# Substitutions in a minibinder against a bacterial HNH nuclease domain-containing protein

The surface covered by the binder, on a bacterial HNH nuclease domain-containing protein, spanned several helices, a short strand and neighbouring loops. It mixed exposed hydrophobic side chains with charged ones.

Target sequence: MEQQIETDPSVNETDREAIVRARRGQGLFKQRVMRIETHCRITGVDNPSYLLASHCKPWRDSSNEERLNGENGLPLTPSIDLLFDRGFIGFEDSGNLIISPVAHKPSLQRMGLETKGTTNVGTFTDGQRQFLEFHRNAILLRVAR

Starting binder, 80 residues: SRLEILRKLFRELLEAFEEVMKDPNDEKKIEKFLEALQEVREFLDEEDDDDDDEDFSEYRKLYEAIMIKFIIIEEEKARQ

A model of the two together, with the target as the first chain:
């Protein structure tokens, strides 16, 4: 399938190069994230086939170096990735899970998240904390009132 | 064009999703699907925050719908 895109005559040369570059970057990023992280810190899933490499500082806000920095990512199962990417959850430097005040807590409980107490997922490296701070400040949804 | 690239990536994503729906426990099919999903997300995020093209907005909605459908499939598997 990947070879077919590279040879598809309906895709011009410039577009084909962009597709190849995106694929190379995505694969490299996940490899670098998985060198640092072994599992989804929320679900415990460690099978890479079920994990997405989620940027803490979003792709559009990242420099090219940051986009491929393994400390700028977490391996997350799809449901946790959706919550994280949408700003319904985040993490403190300590590893404490932050649940956005706008998140629907009964739905999060059904997904297995502890909403009543404090969940701690372990500490992060200094580099990871910088990107998680961006996420906390720019992506995590806060109470407007 | 960027729209032509997006259409090709979504074609691959939908093909991979159809394969997962045929065999929801096949780990290689799931891995291919999630790789395609990641690639589409990253392409949609790249330099499109200033773009008011309605086609890109519709693709963002489709991306989310596919993600949610996959999450539902995974939840149904866990109940069995």
């Amino acid at each position: 399938m990947e070879q077919q895109i590279e040879t598809d005559p309906s895709v011009n040369e410039t577009d084909r190069e962009a597709i190849v570059r995106a694929r190379r970057g995505q694969g490299l990023f996940k490899q670098r994230v998985m060198r640092i992280e072994t599992h989804c810190r929320i679900t415990g899933v460690d099978n890479p086939s079920y994990l997405l490499a989620s940027h803490c500082k979003p792709w559009r806000d990242s420099s090219n170096e940051e986009r491929l920095n393994g400390e700028n990512g977490l391996p997350l199962t799809p449901s946790i990735d959706l919550l994280f990417d949408r700003g319904f959850i985040g993490f403190e430097d300590s590893g404490n899970l932050i649940i956005s005040p706008v998140a629907h807590k009964p739905s999060l409980q059904r997904m297995g998240l502890e909403t009543k107490g404090t969940t701690n997922v372990g500490t992060f490296t200094d580099g990871q904390r910088q990107f998680l701070e961006f996420h906390r400040n720019a992506i995590l949804l806060r109470v407007a009132r | 064009s960027r729209l032509e690239i997006l259409r090709k990536l979504f074609r691959e994503l939908l093909e991979a999703f159809e394969e997962v729906m045929k065999d929801p426990n096949d780990e290689k099919k799931i891995e291919k699907f999630l790789e395609a999903l990641q690639e589409v997300r990253e392409f949609l995020d790249e330099e499109d925050d200033d773009d008011d093209d309605e086609d890109f907005s519709e693709y963002r909605k489709l991306y989310e719908a596919i993600m949610i459908k996959f999450i539902i499939i995974e939840e149904e598997k866990a109940r069995q």

Target Y50, L52, P78 and L82 formed a hydrophobic patch beneath binder helices 2 and 4. Helix 1 lay against target D15, I19 and R23, and an acidic stretch of the binder faced target W59 and R60.

All structures and binding changes came from a model's prediction for each variant, not from measurement. Each round began from the best design so far, called the parent, and all substitutions were in the binder.

## Round 1: R41P

Binder R41, in helix 2, formed a salt bridge with target D81. In this binder, R41P greatly reduced predicted binding. The variant could not be placed reliably on the target. Proline lacks a backbone amide hydrogen, so it probably disrupted the helix as well as removing the charge. The parent was kept.

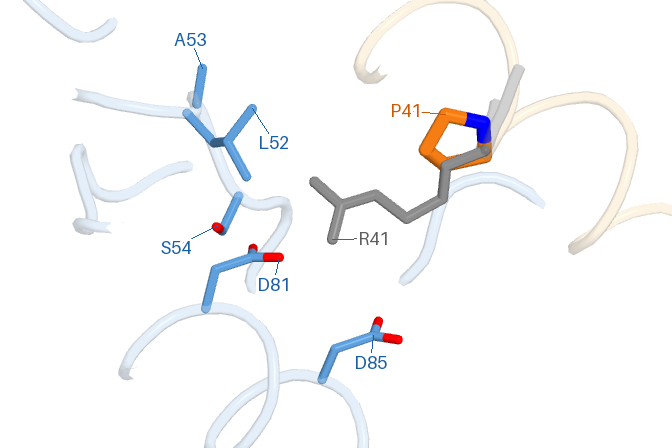
R41P laid onto the parent's pose, with the old side chain gray, the new one orange and target L52, A53, S54, D81 and D85 blue. In every panel, a dashed line is a polar contact in that particular model; the description keeps to bonds found in a majority of the models.

## Round 2: E39V

Binder E39, in helix 2, lay against target R23 and paired with its charge. E39V improved predicted affinity and was carried forward. Valine touched target R23 and Q26, while binder K8 and L9 gained contact with target I19. Nonpolar packing may have been worth more here than an exposed salt bridge.

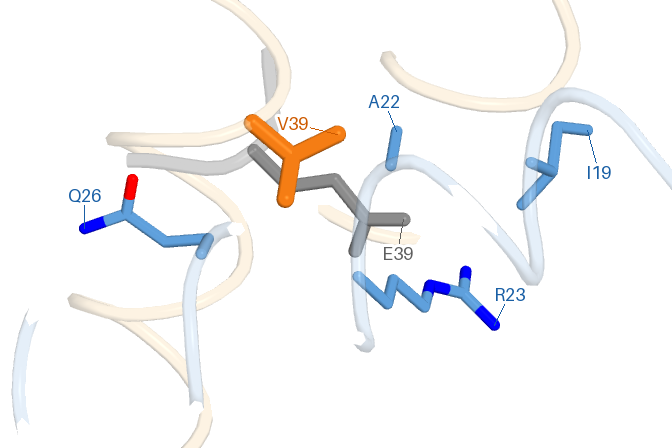
E39V with target I19, A22, R23 and Q26.

## Round 3: I30L+E31A+E46A+I71L

In helix 2, binder I30, E31 and E46 touched target Y50, S49 and W59, respectively. Binder I71, in helix 4, met target P78 and S79. Upon these substitutions, the modelled complex formed far less readily, and the parent stayed. Each new residue kept those partners, but binder M67 lost target D81 and binder E74 lost target Y50. No single cause could be isolated.

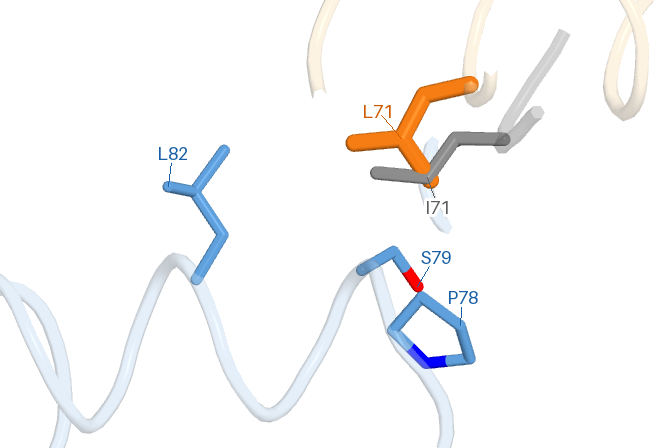
I71L with target P78, S79 and L82.

## Round 4: M67V

Binder M67, in helix 4, reached target P78, D81 and L82. M67V appeared to impair predicted binding severely and was dropped. Valine retained only target L82, and helix 1 also lost contacts. The short, branched side chain probably could not span the patch.

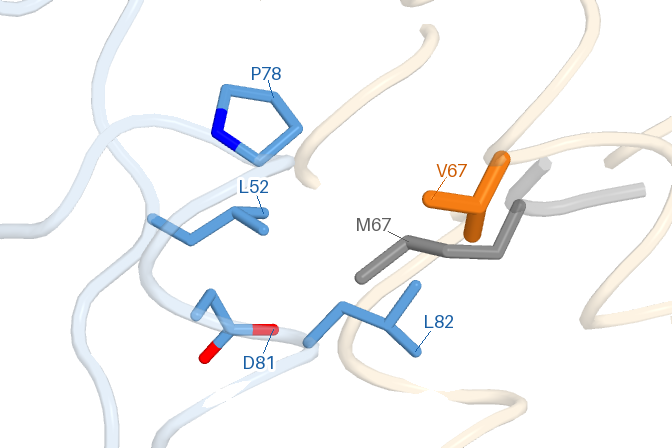
M67V with target L52, P78, D81 and L82.

## Round 5: L62A

Binder L62, in helix 4, had no lasting contact with the target. In the L62A variant, the binder's predicted hold was stronger, making it the parent. Alanine also stayed clear of the target, and no contacts were gained elsewhere, leaving the improvement unexplained.

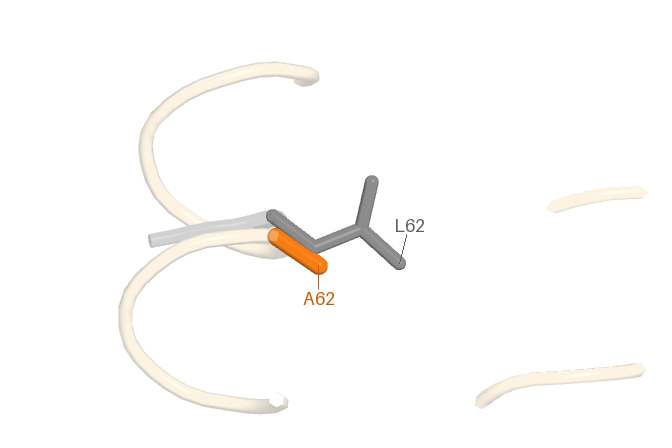
L62A, with no target residue near enough to draw.

## Round 6: E46Q

Binder E46, at the end of helix 2, rested against target W59. Of the parent and the E46Q variant, the better predicted binder was by far the parent, which was retained. The variant had no dependable binding orientation. Losing negative charge may have mattered in this parent, but the tryptophan contact alone did not explain the result.

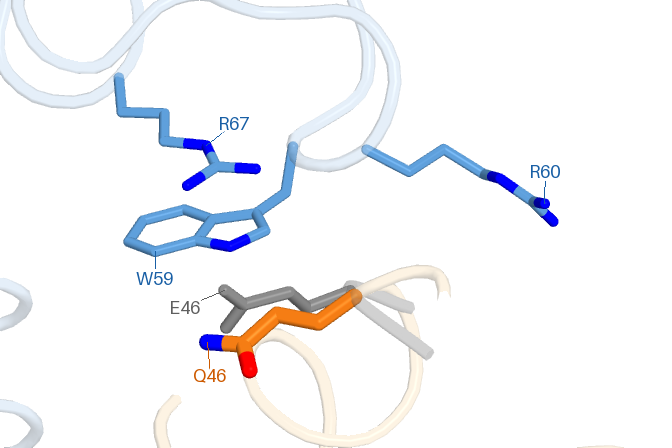
E46Q laid onto the parent's pose, with target W59, R60 and R67.

## Round 7: E4S+F70Y

Binder E4, in helix 1, grazed target D15, and binder F70, in helix 4, covered target P78. Together, E4S+F70Y boosted predicted binding and entered the parent. Serine hydrogen-bonded to target D15, while tyrosine preserved the proline contact. Replacing an acid beside an aspartate with a hydrogen-bond donor plausibly helped, although neither substitution was tested alone.

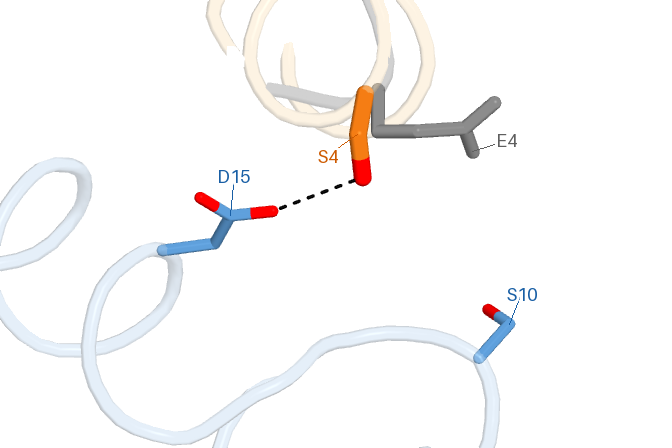
E4S with target S10 and D15.

## Round 8: E27W+R79Q

Binder E27, in helix 2, hydrogen-bonded to target N47 and S49 and touched target Y50. Binder R79, in helix 4, had no regular partner. E27W+R79Q sharply weakened predicted affinity and was discarded. Tryptophan only brushed target S49 and Y50, and binder L34 and Q38 lost some packing. The missing hydrogen bonds were a possible cause, though R79Q could not be excluded.

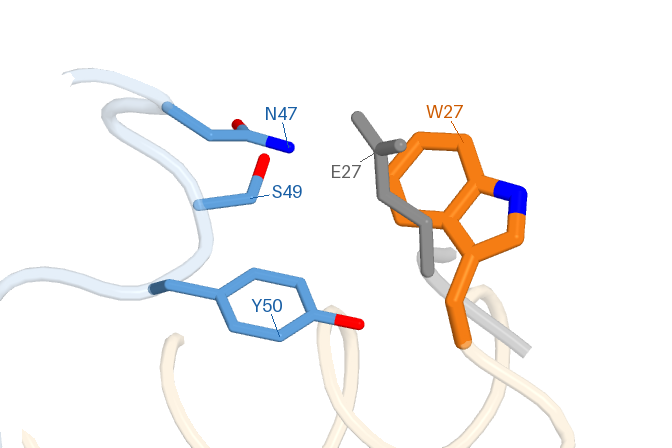
E27W with target N47, S49 and Y50.

## Round 9: S4L+L9R+L37M+E46D

In helix 1, binder S4 hydrogen-bonded to target D15 and binder L9 touched target I19. In helix 2, binder L37 grazed target L52, while binder E46 met target W59 and paired with target R67. Upon these substitutions, the modelled complex formed much less readily, so the parent stood.

The binder shifted. Its new residues lost the links to target D15, I19 and R67, and binder E12 lost its salt bridge to target R23. Several losses may have added up.

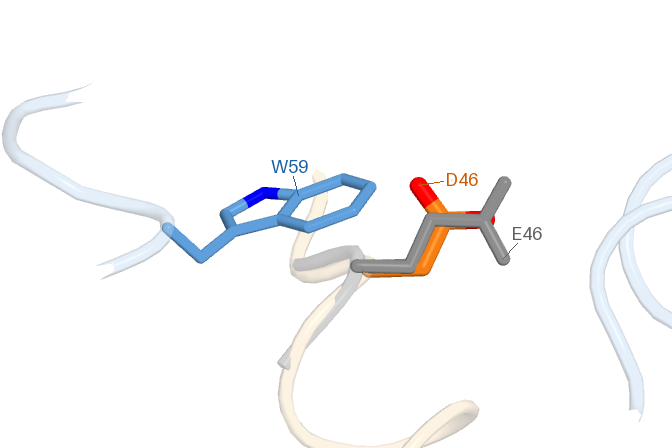
E46D with target W59, the parent laid onto the new pose.

## Round 10: K8I+K29R+E42Q+D49E

Binder K8, in helix 1, paired with target D8 and touched target V11 and I19. Binder E42, in helix 2, met target W59. Binder K29 (helix 2) and D49 (helix 3) lacked stable target contacts. The combination appeared to improve predicted binding and became the parent.

Isoleucine lay against target I19, and glutamine kept target W59 while hydrogen-bonding to target Q26. Binder F43 reached target A22, binder D45 formed a backbone hydrogen bond with target R60, and binder E46 largely disengaged. The new contacts probably outweighed those lost, but credit could not be divided.

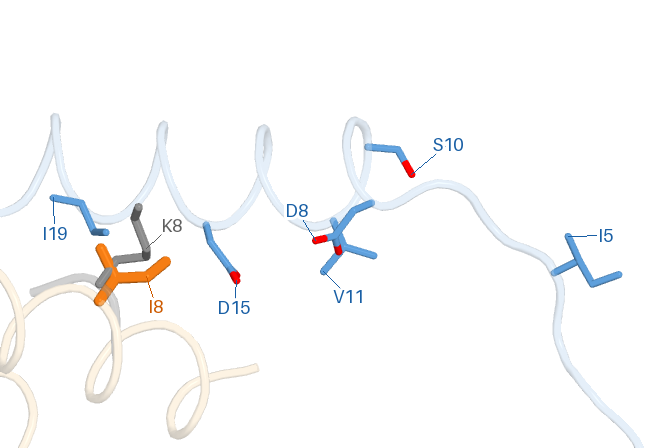
K8I with target I5, D8, S10, V11, D15 and I19.

## Round 11: E46K+D48P+S57K+Y63F

Binder E46 now only skimmed target W59 and R60, while binder D48, in helix 3, paired with that arginine. Binder S57 and Y63, in helix 4, had no consistent target partners. In the variant, the predicted hold was essentially unchanged, and the parent remained.

Lysine touched target W59 and proline touched target R60, while binder D45 lost its hydrogen bonds to both. New packing by binder I8 and L37 may have compensated. An acid at position 46 seemed dispensable in this setting.

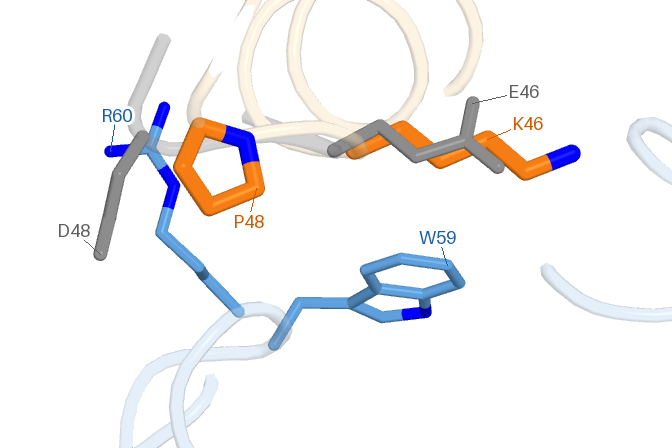
E46K+D48P with target W59 and R60.

## Round 12: K32N+E64Y

Binder E64, in helix 4, formed a salt bridge with target R86, while binder K32, in helix 2, lay off the interface. Between parent and variant, neither was the clearly better predicted binder, so the parent stayed. Tyrosine lay against target L82 and R86 and hydrogen-bonded to target D85, perhaps an even trade for the charge pair.

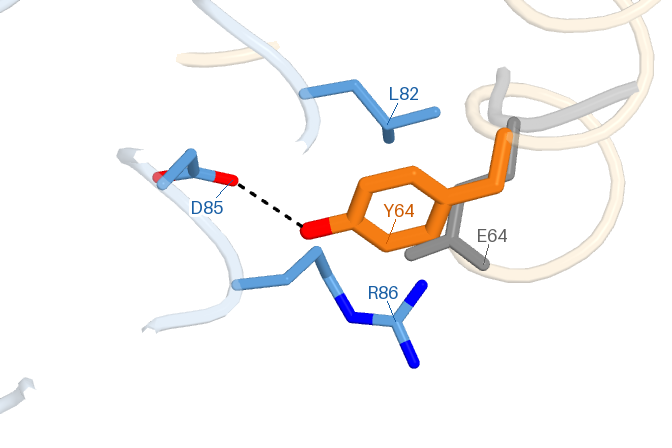
E64Y with target L82, D85 and R86.

## Round 13: E31S

Binder E31, in helix 2, touched target S49. In this binder, E31S did not appreciably alter predicted binding and was not adopted. Serine kept the contact, suggesting that it needed neither length nor charge.

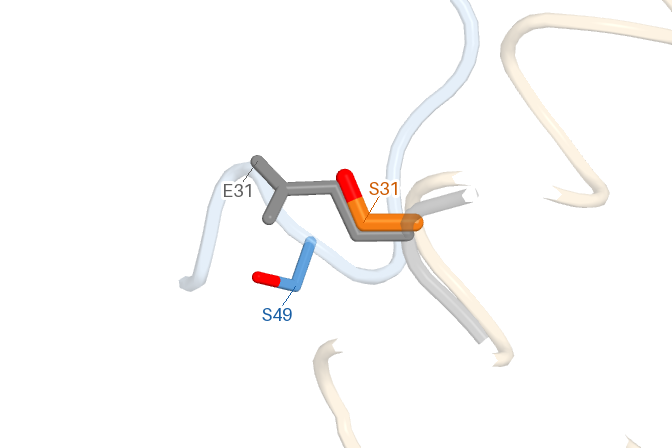
E31S with target S49.

## Round 14: R41K

In this parent, binder R41 made only glancing contact with target D85. R41K left predicted affinity about as it was, and arginine was retained. Lysine formed salt bridges with target D81 and D85, but binder D45 lost its hydrogen bonds to target W59 and R60, possibly cancelling the gain.

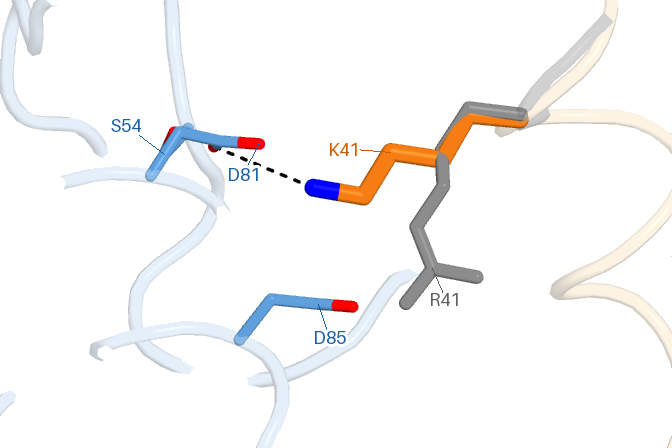
R41K with target S54, D81 and D85.

## Round 15: Y70V

Binder Y70 rested on target P78. Upon Y70V, the modelled complex formed less readily, and tyrosine stayed. Valine still touched the proline and binder E74 gained hydrogen bonds to target S79, but binder E27 lost target S49 and binder L34 lost target P78. The larger ring may have helped seat the neighbouring helix.

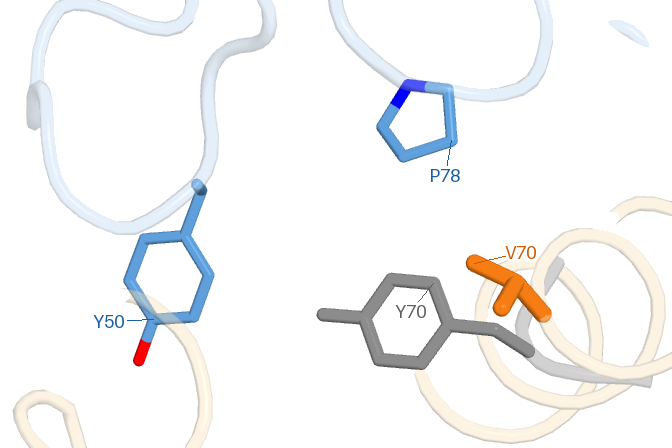
Y70V with target Y50 and P78.

## Round 16: S4D+E47H+M67Y+Y70H

Binder S4 hydrogen-bonded to target D15, and binder loop residue E47 to target R60. Binder M67 spanned target L52, P78 and L82, sharing the proline with binder Y70. The combination appeared to impair predicted binding and was not kept.

Aspartate put a like charge beside target D15, and binder H47 and D45 lacked the earlier bonds to target R60. Binder Y67 hydrogen-bonded to target P78, D81 and L82 but missed target L52, while binder H70 stayed on the proline. Repulsion and lost contacts may jointly have outweighed the new bonds.

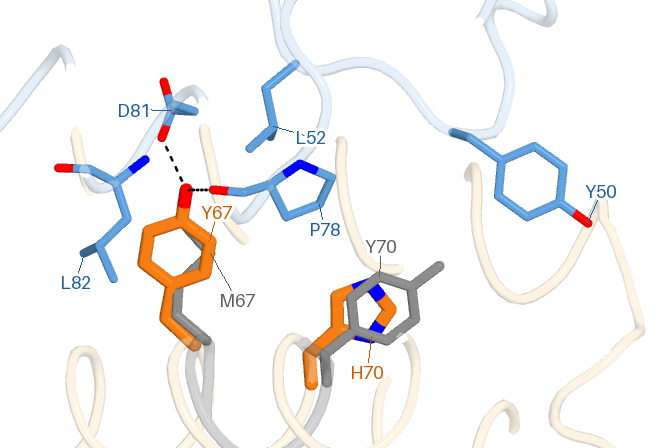
M67Y+Y70H with target Y50, L52, P78, D81 and L82.

## The resulting design

The best design came from round 10 and was predicted to bind far better than the start, with a confidently modelled interface. It carried E4S+K8I+K29R+E39V+E42Q+D49E+L62A+F70Y.

Final sequence: SRLSILRILFRELLEAFEEVMKDPNDEKRIEKFLEALQVVRQFLDEEDEDDDDEDFSEYRKAYEAIMIKYIIIEEEKARQ

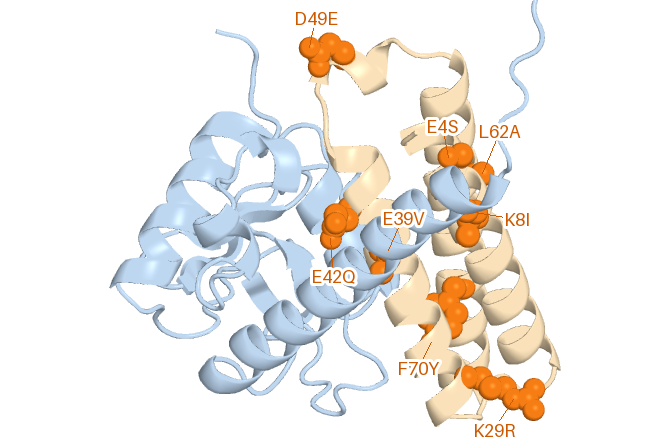
The final complex, with the target pale blue, the binder pale orange and side chains that differ from the start as orange spheres.

## What the predictions favored

Over target Y50, L52, P78 and L82, the predictions favored hydrophobic cover from binder I30, L34, M67, Y70 and I71. A long, flexible side chain suited position 67 and a large aromatic ring suited 70, with valine poorer at both. Binder E27 and Q38 bordered this patch with hydrogen bonds.

Around target I19 and R23, the favored designs had nonpolar residues at binder positions 5, 8, 9 and 39, though only V39 was tested alone. They also placed a small hydrogen-bond donor at position 4 beside target D15, glutamine at 42 beside target Q26, and acids at 45, 48 and 51 around target R60. Binder positions 31, 41 and 64 tolerated serine, lysine and tyrosine, respectively.

The predictions argued against proline at binder position 41 and, less certainly because other substitutions accompanied them, against tryptophan at 27 or an acid at 4. Position 46 called for caution while its glutamate lay against target W59. Added salt bridges or hydrogen bonds did not reliably improve predicted binding when other contacts were lost.